# A nanobody against a Eubacterium ventriosum protein

Let's begin with a lysine. It reaches out from a helix of our target, a heavy metal-binding domain-containing protein from Eubacterium ventriosum, at a site otherwise built largely from strands and a loop. Our binder is a nanobody. Every structure and binding effect here is inferred by computation, not observed in an experiment.

The target sequence: MIKTTTDSVEGRPIKEYLGIVSGTDIYLVGGVFGGGLSNQENLYNNATKKAMSLLEAKAAKKGANAIVGISVNVTSPGNANNIIVVITGTAVRIKDLDDTEEDALPEL

The starting nanobody: QVQLQESGGGLVQAGGSLRLSCAASGSSISGALVGWYRQAPGKQREFVAISVGGDLIYAGSVKGRFTISRDNAKNTVYLQMNSLEPEDTAVYYCNVFRGGTDYWGQGTQVTVSA

Numbering is sequential along each chain, with no antibody scheme. We compare each trial with the current lead, initially this starting nanobody.

## CDR2 beside the target's Thr24 and Lys58

We start with Asp55Thr, in the binder's CDR2 loop. The aspartate forms a salt bridge with target Lys58 and rests against target Thr24, hydrogen-bonding to its side chain and backbone. The prediction for Asp55Thr is impaired binding. Threonine still touches Thr24 and hydrogen-bonds to Lys58, but the salt bridge and the bonds to Thr24 disappear. Its short, branched side chain probably cannot reach that backbone.

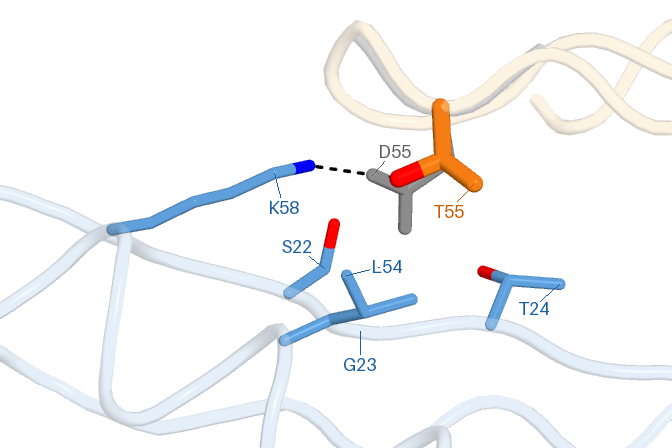
Asp55Thr, with the old side chain gray, the new one orange, and target Ser22, Gly23, Thr24, Leu54 and Lys58 blue. Throughout, dashed lines are the polar contacts of just the one model drawn; the text follows the consensus of the predictions, so the two can differ.

Asp55Ser replaces the same aspartate, and the computed outcome is a loss. Serine keeps only a hydrogen bond to target Lys58, which suggests that a small hydroxyl side chain cannot replace the hold on Thr24.

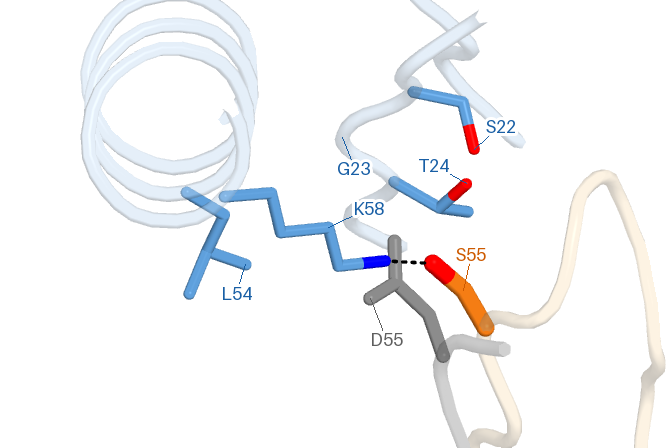
Asp55Ser beside target Thr24 and Lys58.

Now consider Gly53Pro, at a glycine whose backbone hydrogen-bonds to target Lys58. Given this mutation, the binder will likely bind far worse. No reliable bound arrangement emerges. Proline's ring may force a backbone shape that this loop cannot accommodate.

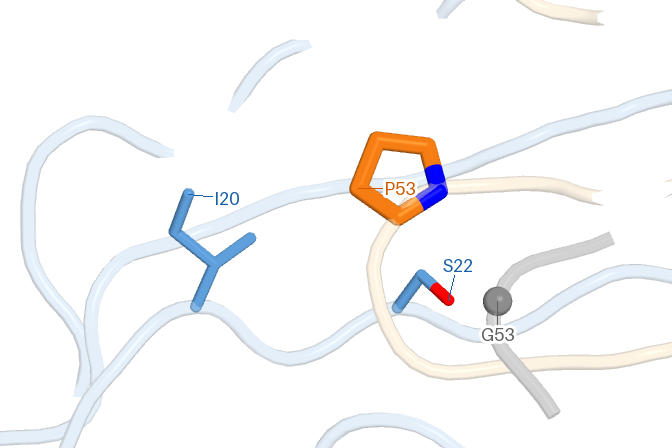
Gly53Pro near target Ile20 and Ser22.

Asp55Gln swaps the aspartate linking target Thr24 and Lys58 for a longer, neutral amide. With it in place, the binder is predicted to outperform the current lead, so we carry it forward. Glutamine gives up the salt bridge but still lies against Thr24 and bonds to its backbone. Elsewhere, binder Gln44 gains a hydrogen bond to the backbone of target Ala80. A negative charge seems dispensable here, though the contacts don't fully explain the gain.

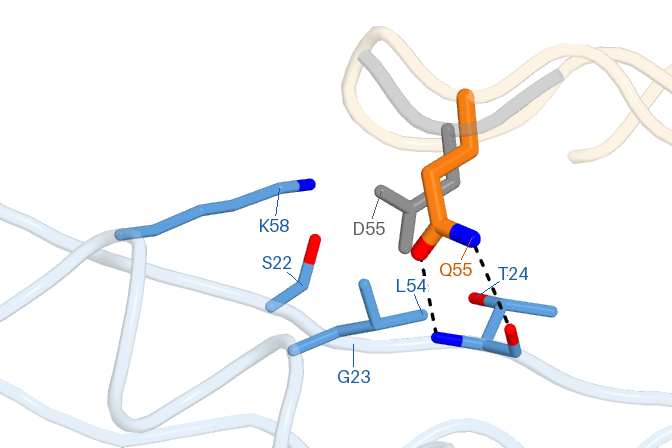
Asp55Gln beside target Thr24 and Lys58.

Next comes Val52His, where the valine leans on target Thr24. Set against the current lead, its modelled binding is superior, and we keep it. Histidine hydrogen-bonds to Thr24 and reaches target Val86, while binder Gln55 picks up a bond to Lys58. A polar ring plausibly suits a surface that offers a hydroxyl beside a hydrophobic group.

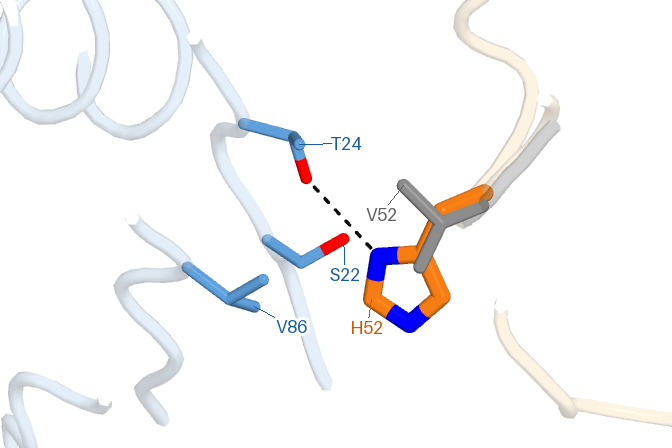
Val52His among target Ser22, Thr24 and Val86.

Gln55Asn shortens the amide that bonds to target Lys58 and the Thr24 backbone. The model reports impaired binding. Asparagine hydrogen-bonds to target Ser22, Thr24 and Lys58 and touches Gly23, yet it misses the Thr24 backbone, as threonine and serine do. That particular bond may matter more than a rich network around it.

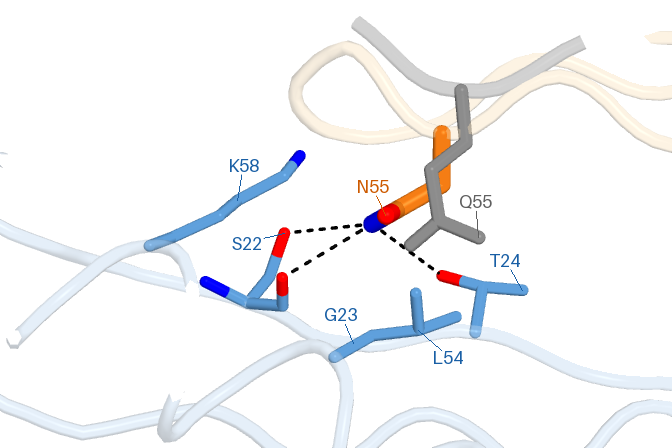
Gln55Asn with target Ser22, Gly23, Thr24 and Lys58.

## CDR1 and CDR3, around the target's Ile84 and Pro77

Over in CDR1, Leu33Thr changes a leucine nestled against target Ile84. The predicted outcome is a large loss, and the binder can no longer be placed with confidence. Threonine is shorter and more polar, so it probably leaves this hydrophobic spot poorly covered.

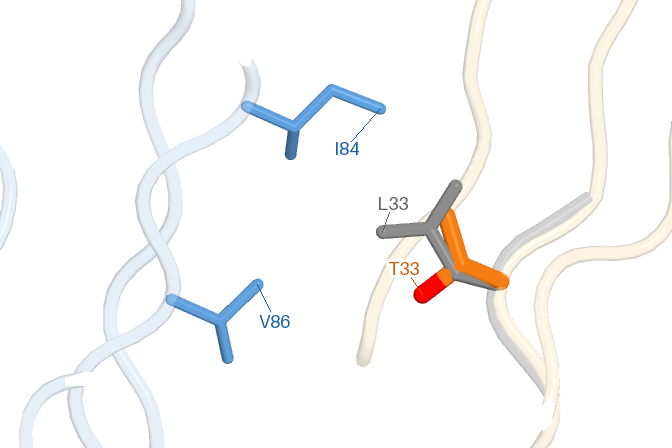
Leu33Thr, laid onto the earlier design's pose, with target Ile84 and Val86.

In CDR3, Asp102His replaces an aspartate that hydrogen-bonds to the backbone of target Gly78. Given this mutation, the binder is expected to bind better, and it becomes the current lead. Histidine bonds to target Thr75 and the Ser76 backbone, and lies against Ser76 and Pro77. The ring apparently supplies both polar partners and a flat surface where the target's strand runs into a loop.

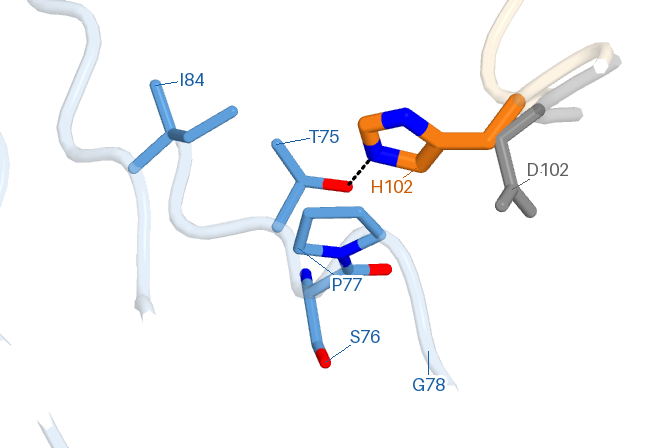
Asp102His with target Thr75, Ser76, Pro77 and Gly78.

## CDR2 along the target's Ser22 to Ile26 strand

This trial combines His52Phe, Gly53Thr and Ile57His. Beforehand, His52 contacts target Thr24 and Val86, the Gly53 backbone bonds to target Lys58, and Ile57 lies across target Thr24, Asp25 and Ile26. With all three in place, the binder underperforms the current lead in the model.

Phe52 touches the same partners without the hydrogen bond, Thr53 adds bonds to target Ser22 and Lys58, and His57 bonds to Thr24 but leaves Ile26. Binder Ile50 also shifts from target Ile84 to Ile26, and Gln55 lets go of Lys58. Lost polarity at 52 or lost hydrophobic cover at 57 could contribute, but we can't single out one mutation.

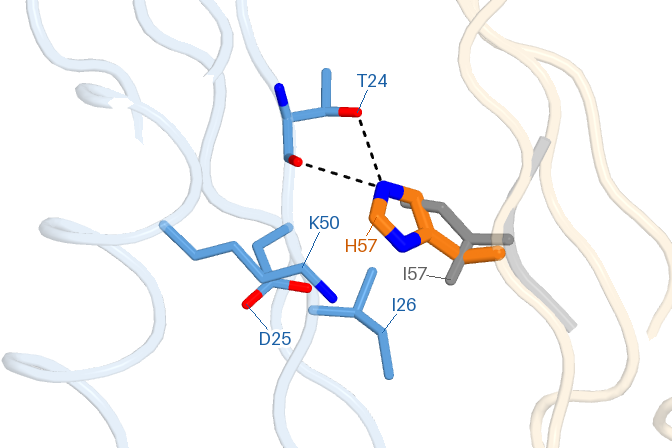
Ile57His with target Thr24, Asp25, Ile26 and Lys50.

Ile57Asp changes only the isoleucine spanning target Thr24 to Ile26. Against the current lead, its predicted binding is far inferior, with no dependable placement on the target. Aspartate removes hydrophobic surface and may also be repelled by target Asp25.

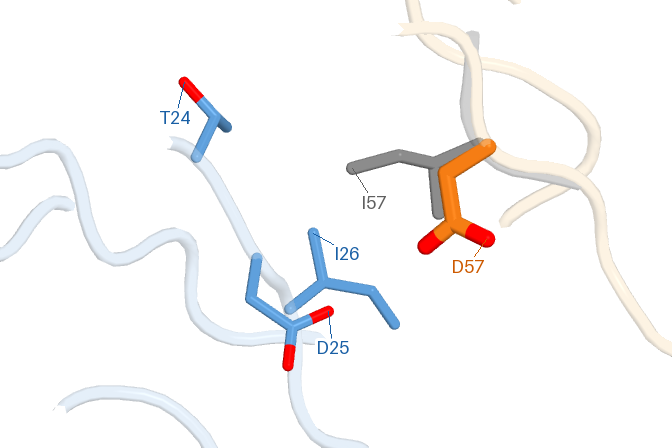
Ile57Asp, laid onto the earlier design's pose, with target Thr24, Asp25 and Ile26.

Gln55Phe puts an aromatic ring where glutamine bonds to target Lys58 and the Thr24 backbone. The prediction is severely impaired binding. The complex is too uncertain for us to read contacts, but the ring cannot make those hydrogen bonds and may be too bulky.

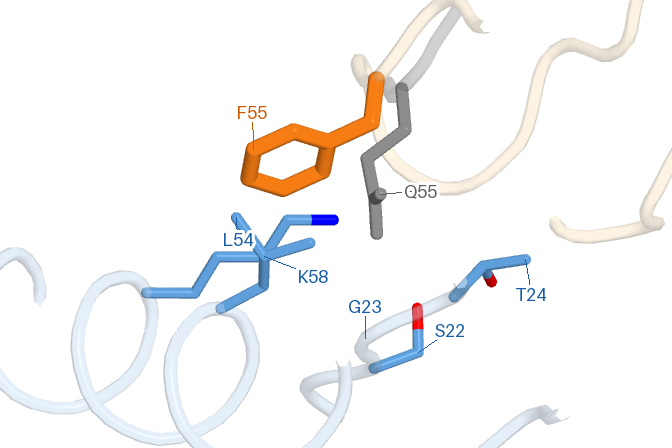
Gln55Phe beside target Thr24 and Lys58.

Gly53Ser adds a small side chain where the binder's backbone meets target Lys58. The computed outcome is essentially no change, so glycine stays. Serine preserves the backbone bond and adds a bond to target Ser22, perhaps gaining little over hydrogen-bonding to water.

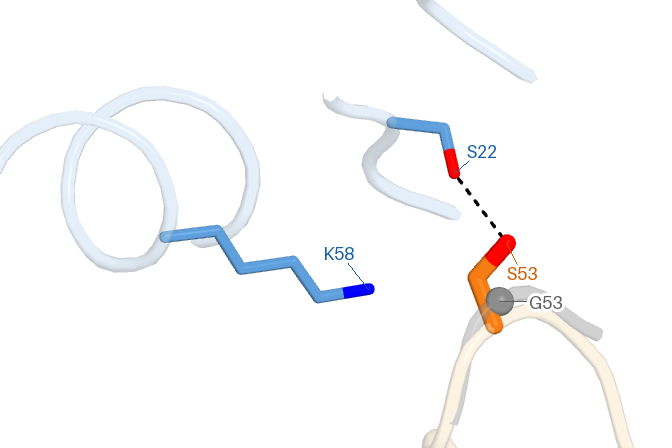
Gly53Ser with target Ser22 and Lys58.

## Across the site, from the target's Thr75 to Lys58

Phe97Leu trims a CDR3 residue resting on target Thr75. Given this mutation, the binder is expected to bind about as well as before, and the current lead stands. Leucine only grazes Thr75, so the ring's contact probably contributes little.

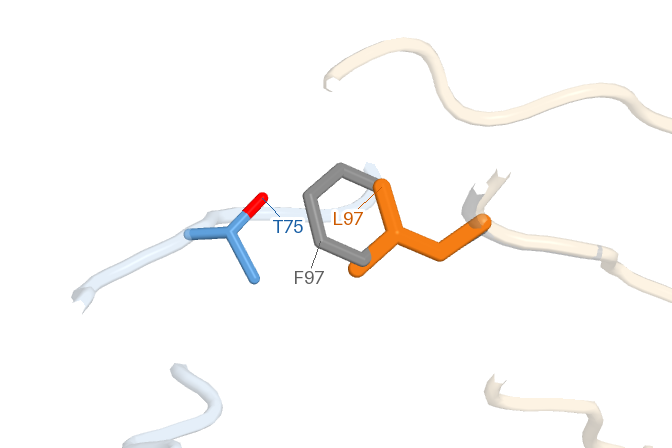
Phe97Leu next to target Thr75.

Now take Gly53Glu, Gln55Asp and Phe97Leu together. The glycine and glutamine bond to target Lys58, the glutamine also holds Thr24, and the phenylalanine touches target Thr75. With this set in place, the binder is predicted to outperform the current lead, and we carry all three forward.

Glu53 keeps the backbone bond to Lys58. Asp55 restores the salt bridge while holding the Thr24 backbone, Leu97 just brushes Thr75, and binder His52 now also presses against Thr24. Extra negative charge near the lysine may help, although Glu53 shows no salt bridge itself. Remember that glutamine is favored over aspartate in the starting background, so context seems to matter and no single mutation earns the credit.

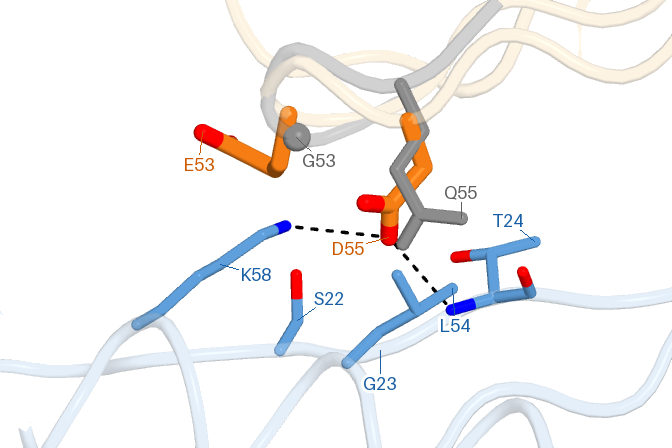
Gln55Asp and Gly53Glu with target Ser22, Thr24 and Lys58.

## The strand surface at the target's Val86 and Ile84

His52Val restores the original valine where histidine bonds to target Thr24 and touches both Thr24 and Val86. Set against the current lead, its modelled binding is inferior. Valine keeps only a nonpolar contact with Thr24, and binder Gln44 loses its bond to target Ala80. Again, histidine's reach and polarity appear useful.

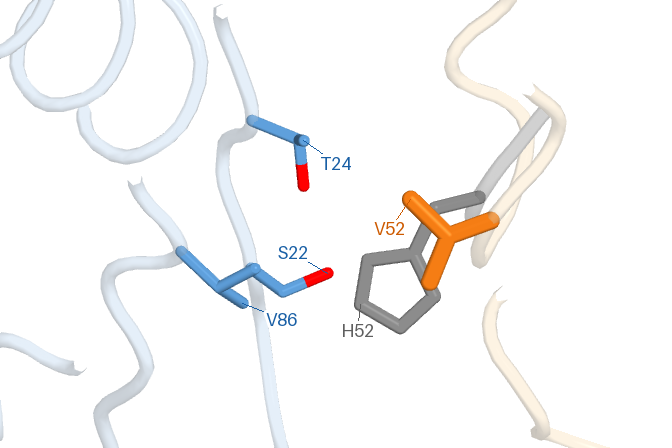
His52Val among target Ser22, Thr24 and Val86.

Leu33Phe enlarges the leucine against target Ile84. The model reports impaired binding. Phenylalanine still touches Ile84, so the contacts don't explain the loss. Taken with the threonine result, it suggests that shape matters here as well as hydrophobicity.

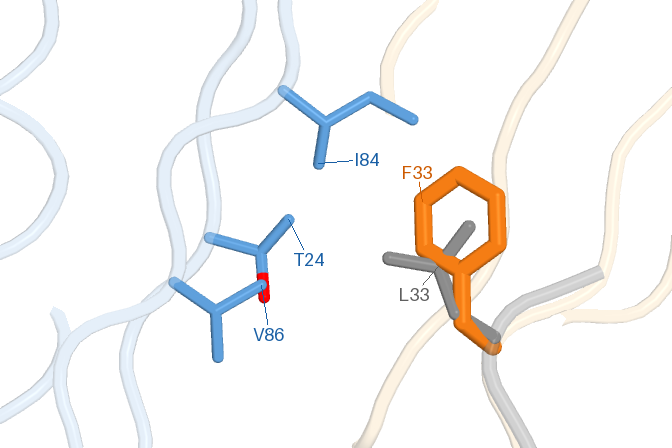
Leu33Phe with target Thr24, Ile84 and Val86.

## The whole interface

The best design overall carries Val52His, Gly53Glu, Phe97Leu and Asp102His, with position 55 back at aspartate. Its predicted binding is far better than the starting nanobody's, and its interface is modelled with confidence.

Its sequence: QVQLQESGGGLVQAGGSLRLSCAASGSSISGALVGWYRQAPGKQREFVAISHEGDLIYAGSVKGRFTISRDNAKNTVYLQMNSLEPEDTAVYYCNVLRGGTHYWGQGTQVTVSA

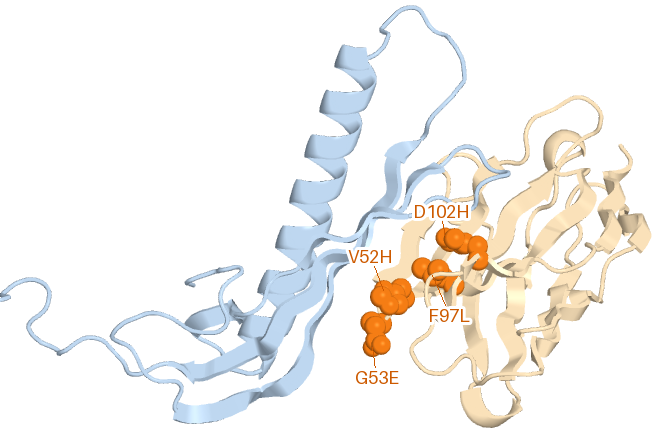
The final complex, with the target pale blue, the binder pale orange, and side chains that differ from the start as orange spheres.

So what does this target want? In CDR2, the predictions favor histidine at 52, spanning target Thr24 and Val86, and aspartate or glutamine at 55, bonding to the Thr24 backbone beside Lys58. They favor aliphatic side chains at 57, along the same strand, and at 33, where leucine meets target Ile84. In CDR3, they prefer histidine at 102, against target Thr75 to Pro77, and accept leucine or phenylalanine at 97. Binder position 53 makes its recurring contact through the backbone and accepts glycine, serine or, in the combination tried, glutamate. The binder's framework residues Tyr37, Gln44, Arg45, Phe47 and Trp104 meet the target between Pro77 and Asn82, though no trial tests them.

The predictions argue most strongly against threonine at 33, proline at 53, phenylalanine at 55 and aspartate at 57. They also disfavor phenylalanine at 33, valine at 52, and short neutral side chains at 55 that miss the target's Thr24 backbone.